Swapping side chains on a minibinder for a DUF600 protein

A glycine, the last of three in a row, sits in a loop at one end of the binding site on our target, a DUF600 family protein from Actinosynnema. With no side chain, it has only backbone to offer a partner.

Target sequence: MAKRQKLNPLQQREILDEVTGMVLDALPQDWDYLELQHHQVGNHLSLAVGLRVAGGGGREWNPSDQIWYLFQDLRSGMYSEGQGTWFSLLYRLERPGRCSVSYEWEQEPAFSAAPPPDEIDLELRRFPRDPEYVPDWFRVRSSA

Starting binder, 65 residues: MNLPEVKEKIREEFRKYAEEYKNALFVFIRYDIHMYEDHYDVDIKITYIDKNGEKKEIEVELKGL

The two are predicted to dock like this:
């Protein structure tokens, strides 16, 4: 039984539009540039937020938890049979609202600590990859 | 602890350091969440550019959440 919902390009855009709407509603008024990164292998997560504000009024800022859940939905829905899904998402927003997104399907994310072998195995169980799509760094990590 | 509670702990850590990056030109926050069977470990790295253009880093580990 398939449990993941495949997302067509329109549905993918709708998720990203929802993210952008939520971000624009929550950003401080003096925001200038925002960057969100979502890196994932199995349940191993690396999340990053970069914020530039006009006038140098730096502050902590975190997106709503829902935004990270939407990125996880995107990850699951973008699974391509035998090719896995992306490991990294880079979301950029420039004032007044120019958005761009890019996905990384092959390169190892720059985790502060490498995902344990069990997380590599979990990733392959959830999002299977034919041998030609298994990255070299998976083999080094999954040998345990 | 569940993920929303882990995120709240992370936000509490950010508040402790807020004065250090209050006037920063750019703040970049990264947190790696390592999920285990019944707990989380979190590595936090705050990188910021201060008013003088100098790059600064704060690193925090939250174990056994």
């Amino acid at each position: 039984m398939a449990k993941r919902q495949k997302l067509n390009p329109l549905q993918q855009r709708e998720i990203l539009d929802e993210v952008t709407g939520m971000v624009l509603d929550a950003l401080p008024q003096d925001w200038d540039y925002l960057e969100l990164q979502h890196h994932q292998v199995g349940n191993h997560l690396s999340l990053a937020v970069g914020l530039r504000v006009a006038g140098g009024g730096g502050r902590e800022w975190n997106p709503s938890d829902q935004i990270w859940y939407l990125f996880q939905d995107l990850r699951s829905g973008m699974y391509s049979e035998g090719q896995g899904t992306w490991f990294s998402l880079l979301y950029r927003l420039e004032r007044p609202g120019r958005c761009s997104v890019s996905y990384e399907w092959e390169q190892e994310p720059a985790f502060s600590a490498a995902p344990p072998p069990d997380e590599i195995d979990l990733e392959l169980r959830r999002f299977p990859r034919d041998p030609e799509y298994v990255p070299d760094w998976f083999r080094v990590r999954s040998s345990a | 602890m569940n993920l929303p509670e882990v995120k709240e702990k992370i936000r509490e850590e950010f508040r402790k350091y807020a004065e250090e990056y209050k006037n920063a030109l750019f703040v970049f926050i990264r947190y790696d969440i390592h999920m285990y069977e019944d707990h989380y470990d979190v590595d936090i790295k705050i990188t910021y550019i201060d008013k003088n253009g100098e790059k600064k880093e704060i690193e925090v580990e939250l174990k056994g959440l």

That glycine is G58, and it shares a backbone hydrogen bond with binder A24. From there, the binder's first strand pairs with the target strand spanning L45 to L51, while the binder's helix meets target R59, E60 and D65.

All structures here are predicted, and the binding verdicts are computed from them rather than measured. Each variant is built on the current lead, the best design so far, and ranked against it. Swaps always refer to the binder.

Problem: Does A24->H match, exceed or fall short of the starting design's binding?

Solution: It is predicted to fall short. Alanine's backbone bonds to target G58, but with histidine the binder cannot be placed reliably. The ring may be too bulky for this loop position.

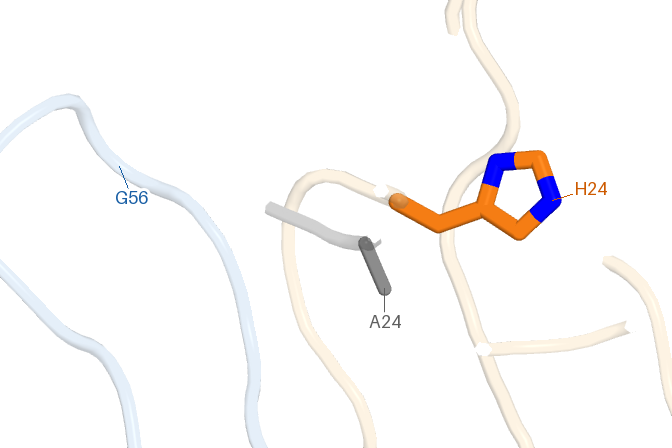
A24->H near target G56, with the old side chain in gray, the new one in orange and the target in blue. These views use one predicted model apiece and draw its polar contacts as dashes; some don't hold up in repeat predictions, and the text doesn't count them.

Problem: Is A24->E/R30->N a stronger or weaker binder than the current lead?

Solution: Far weaker, by prediction. Binder R30 normally lies against target A48 and hydrogen bonds to target S46 and the A110 backbone. Asparagine may lack that reach, but position 24 changes too, and there is no dependable pose to inspect.

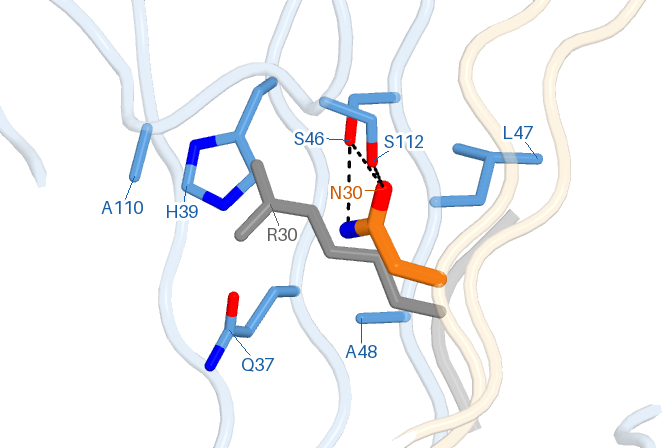
R30->N with target S46, A48 and A110.

Problem: Would A24->Y make the binder bind any differently?

Solution: Yes, it is expected to bind much more weakly. Again, no trustworthy arrangement emerges. Together with the histidine result, this suggests that a ring fits poorly where alanine meets target G58.

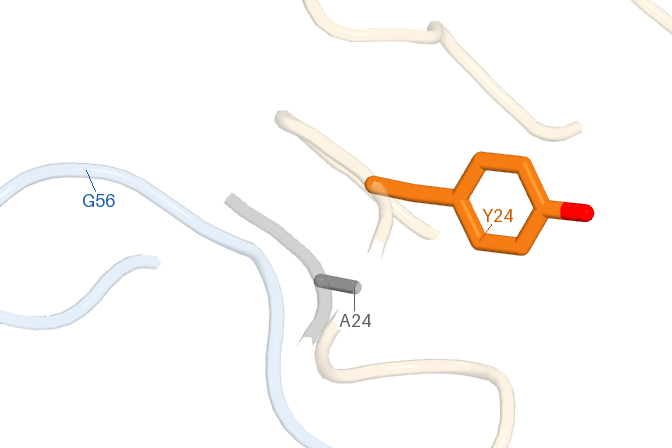
A24->Y beside target G56.

Problem: Would Y21->Q/Y31->L be worth keeping?

Solution: Not especially, since predicted binding barely changes. The pose does shift. Binder position 21 moves from target R59 and E60 to G58, and position 31 trades its backbone partner, target L47, for V49. The strands appear to pair about as well in another register.

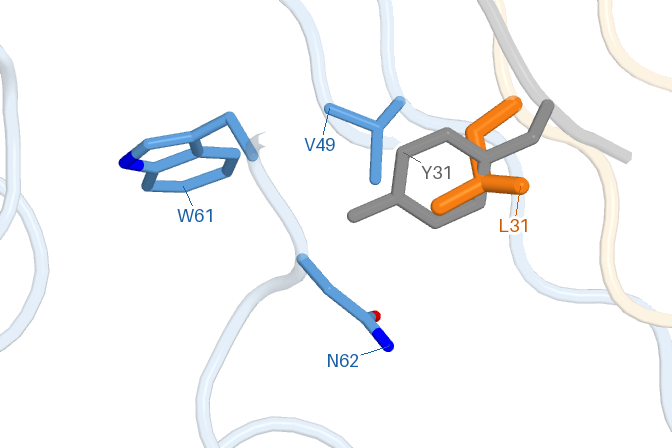
Y31->L with target V49, W61 and N62, the old binder laid onto the new pose.

Problem: Does R30->K hurt or help binding?

Solution: Neither, in the model. Lysine loses the hydrogen bond to target S46 but still reaches A48 and the A110 backbone. A long chain with a positive tip seems sufficient.

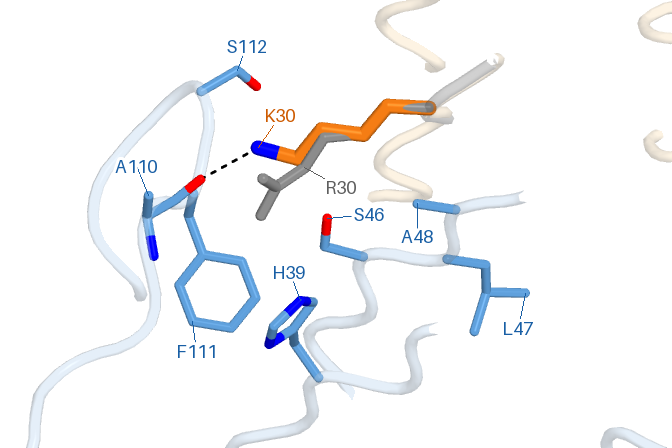
R30->K among target S46, A48 and A110.

Problem: Is binding lost with A24->V/F26->W?

Solution: No, predicted binding is preserved. Valine keeps the backbone bond to target G58, so modest growth appears tolerable there. Tryptophan covers target G50, L51 and R52 as phenylalanine does and adds Y33, while binder V27 loses its backbone bond to target L51. The starting design remains the lead.

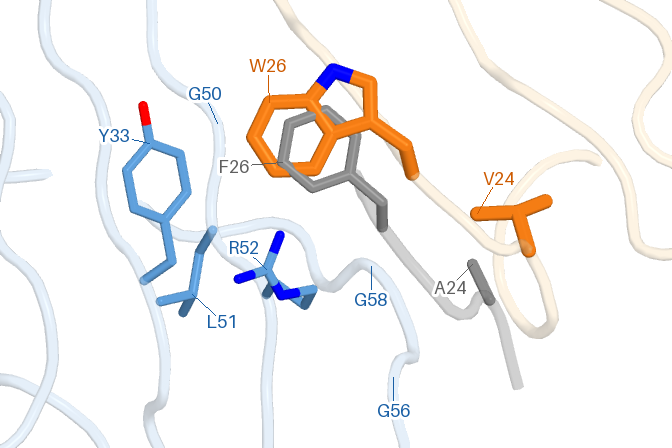
A24->V/F26->W with target Y33, G50, L51, R52 and G58.

Problem: Does Y21->L match, exceed or fall short of the current lead?

Solution: It exceeds it in predicted binding and becomes the lead. Tyrosine rests against target R59 and E60, whereas leucine only grazes G58. Elsewhere, binder Y31 gains a hydrogen bond to target N62, and binder H34 loses one to target H44. These mixed changes don't clearly explain the gain.

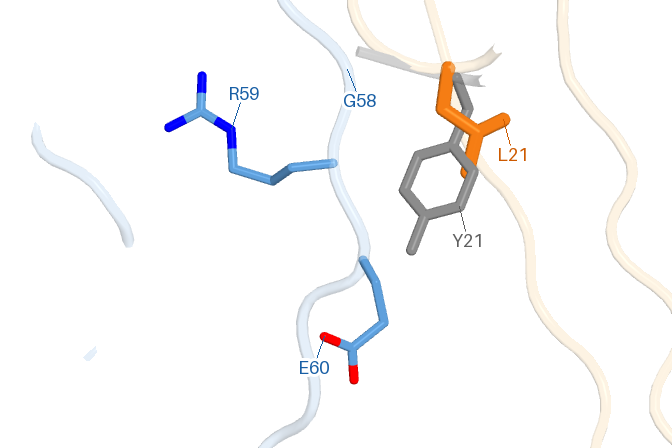
Y21->L alongside target G58, R59 and E60.

Problem: Which better describes K7->L/R11->K, stronger than the current lead or weaker?

Solution: Far stronger, by prediction, and both swaps join L21 in the lead. The salt bridge to target D65 passes from binder position 7 to 11, where arginine had no consistent contact. Leucine now lies against D65, and the new lysine also touches target N62.

More of the helix engages too, with binder L3 meeting target L45, F14 meeting N62, and R15 meeting E60. Moving the bridge one turn along may seat the helix better, though neither swap can take sole credit.

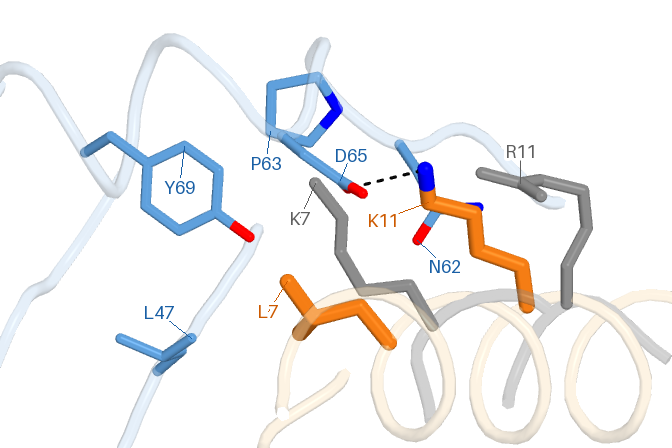
K7->L/R11->K with target N62 and D65, the old binder laid onto the new pose.

Problem: Would V27->I/R30->F change how the binder holds the target?

Solution: Yes, the modelled hold is far weaker, with no reliable placement. In the lead, binder V27 pairs with target L51 and touches G58. Isoleucine adds bulk there, and phenylalanine cannot make arginine's side-chain hydrogen bonds. Either could be responsible.

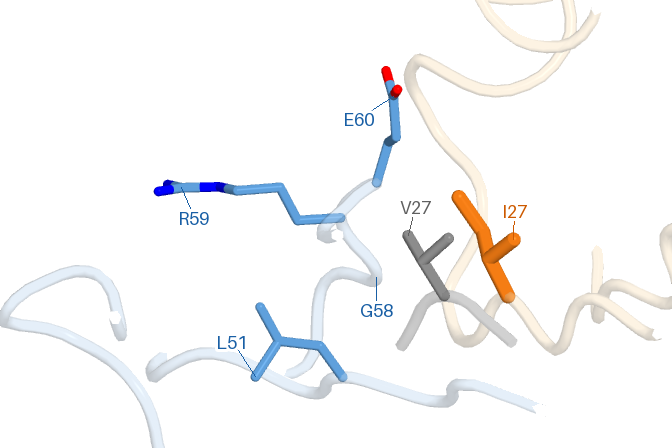
V27->I near target L51, G58, R59 and E60.

Problem: If L7->H were adopted, would it earn its place?

Solution: No, computed binding drops sharply. Histidine still touches target D65 and adds W68, but binder R15 loses target E60 and binder F26 loses target Y33. A polar ring may seat the helix less well than leucine does.

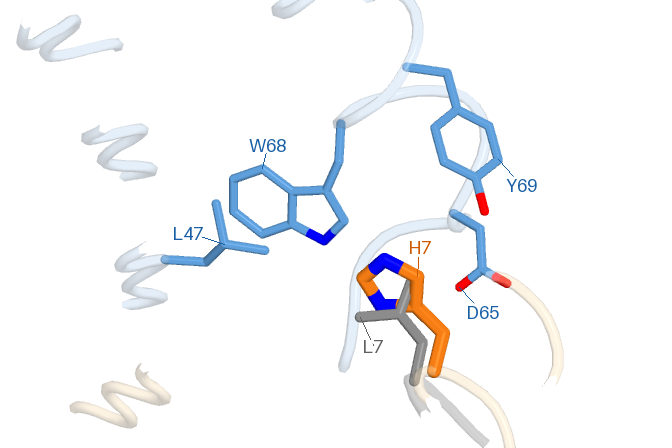
L7->H with target D65, W68 and Y69.

Problem: Does L7->N help or hurt?

Solution: It hurts predicted binding badly. Asparagine gives up leucine's contact with target D65, binder K11 loses its salt bridge, and binder L3 leaves target L45. A hydrophobic residue at position 7 seems to support its helix neighbors.

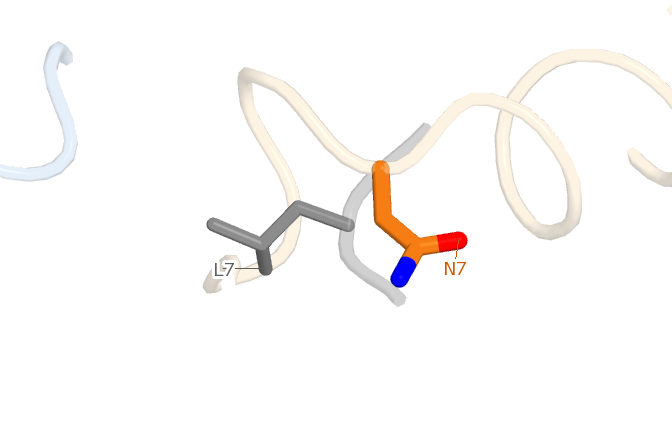
L7->N, with the old binder laid onto the new pose.

Problem: Does F26->Y/M35->K cost any binding?

Solution: No, modelled binding holds level, and the lead stays. Tyrosine covers the same patch as phenylalanine. Lysine keeps methionine's contact with target N43, reaches E119 and makes a backbone hydrogen bond to H44. Meanwhile, binder Y31 trades its hydrogen bond to target W68 for one to N62.

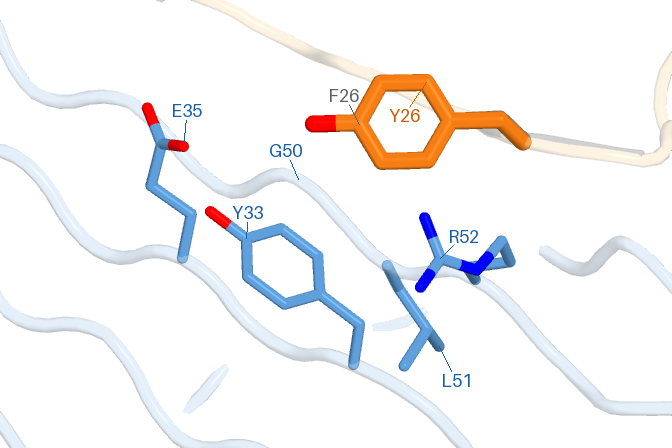
F26->Y against target Y33, G50, L51 and R52.

Problem: Does L3->W/Y31->F equal, beat or trail the current lead?

Solution: It trails far behind in predicted binding. Tryptophan touches target L47 as well as L45, while phenylalanine stays paired with L47 but lacks the hydroxyl that bonds to target W68. The previous variant tolerates losing that bond, so bulk at position 3 or having no hydroxyl at all may matter more.

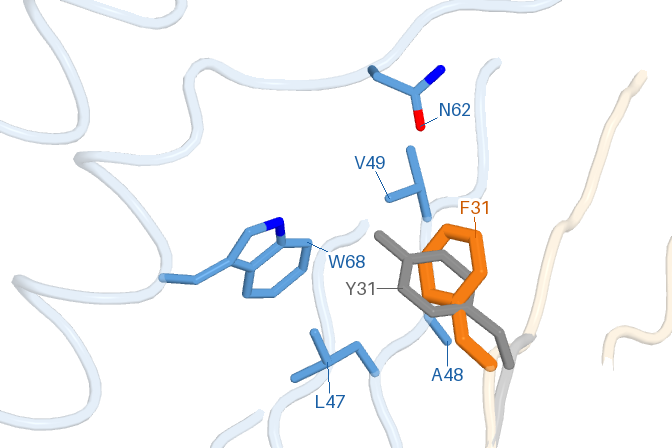
Y31->F with target L47, N62 and W68.

Problem: Is Y31->P/M35->K stronger or weaker than the current lead?

Solution: Much weaker, according to the prediction. Binder K35 makes the same contacts as in its earlier, neutral variant, which points toward proline. A backbone bond to target L47 survives, but the W68 bond goes, and proline's constrained backbone generally suits strands poorly.

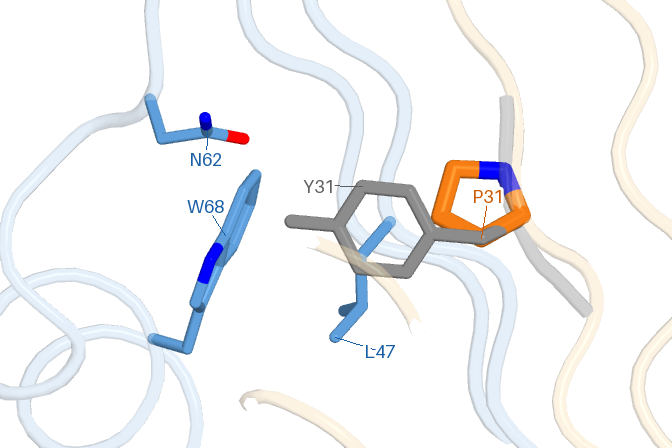
Y31->P near target L47, N62 and W68.

Problem: Would Y36->F make any difference to binding?

Solution: Essentially none is predicted. Neither ring makes lasting contact with the target from this binder loop, so the hydroxyl probably contributes little.

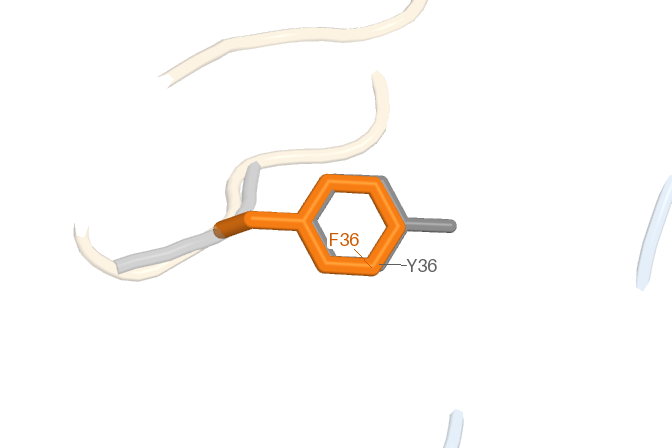
A close view of Y36->F.

Problem: Would R15->Y/H34->T be worth adopting?

Solution: No, expected binding declines steeply. Tyrosine keeps arginine's contact with target E60 but has no complementary charge. Threonine still touches target H44, yet loses histidine's hydrogen bonds to H44 and S112, and binder D43 loses its S112 bond too. The two swaps' effects can't be separated.

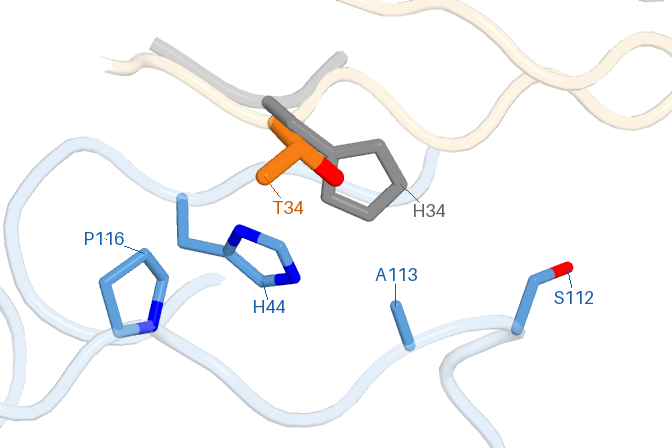
H34->T with target H44, S112, A113 and P116.

Problem: Is R30->L a help or a hindrance?

Solution: A major hindrance to computed binding. Leucine keeps the contact with target A48 but cannot hydrogen bond to S46 or the A110 backbone. Since lysine is tolerated in an earlier lead without the S46 bond, a charged tip reaching A110 looks like the important feature.

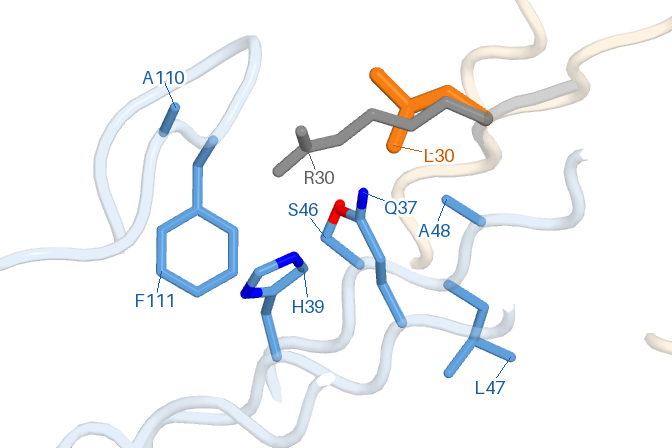
R30->L among target S46, A48 and A110.

Problem: Is binding lost with I29->L?

Solution: No, it is predicted to stay about level, leaving the lead unchanged. The side-chain contact with target V49 disappears while the backbone bond remains, suggesting that strand pairing matters more here than exact shape.

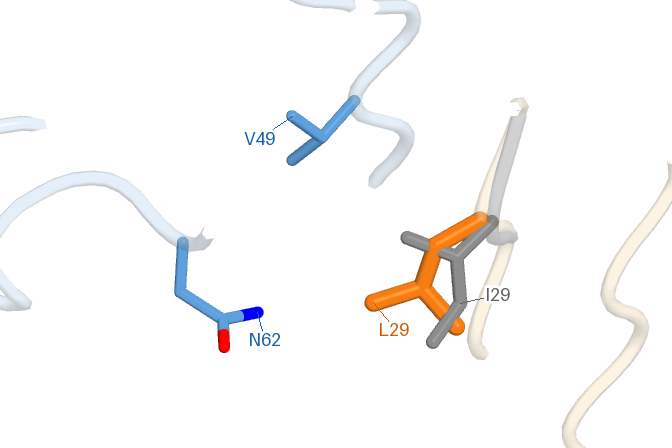
I29->L beside target V49 and N62.

Problem: Does A24->L match, exceed or fall short of the current lead?

Solution: It falls far short in predicted binding. Leucine merely brushes target G58, and the backbone bonds to that glycine from binder positions 22 and 24 vanish. Binder F14 and R15 also lose target N62 and E60, respectively. Too much bulk is again a plausible cause.

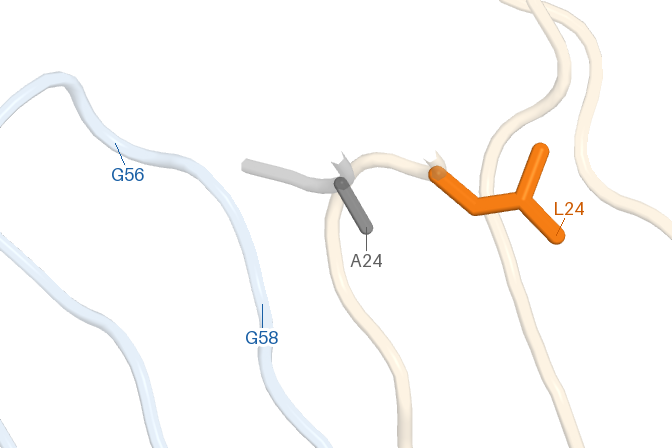
A24->L near target G56 and G58.

The best design overall carries K7->L/R11->K/Y21->L. Its predicted interface is confident, and it ranks far above the start.

Final binder: MNLPEVLEKIKEEFRKYAEELKNALFVFIRYDIHMYEDHYDVDIKITYIDKNGEKKEIEVELKGL

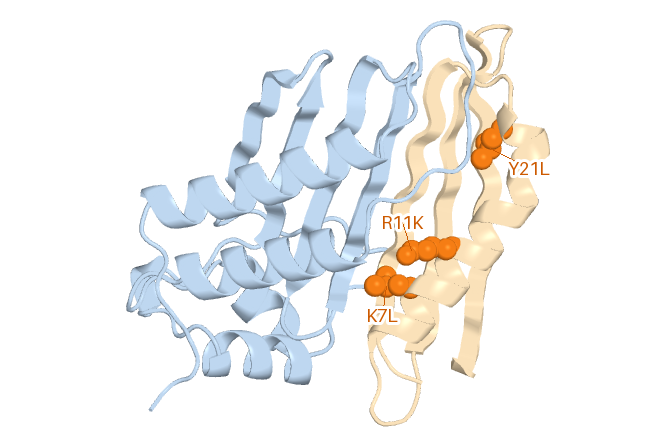
The final complex, with the target in pale blue, the binder in pale orange and the side chains from K7->L/R11->K/Y21->L as orange spheres.

So what does this target want? The predictions favor a binder strand whose positions 27, 29, 31 and 33 pair with the backbone of target L51, V49, L47 and L45. Along it, they accept different aromatics at 26 and prefer a long, positive side chain at 30 that reaches target A110. Binder D32, H34 and D43 supply hydrogen bonds around target S112. Keeping binder Y31 and H34 looks prudent, though that evidence comes from paired swaps.

On the binder's helix, the predictions favor hydrophobic leucine at 7 together with lysine at 11, both facing target D65, and leucine over tyrosine at 21. They argue against histidine or asparagine at 7, leucine at 30 and, probably, proline at 31. At binder position 24 they disfavor rings and leucine, and point to a small residue that lets the backbone meet target G58.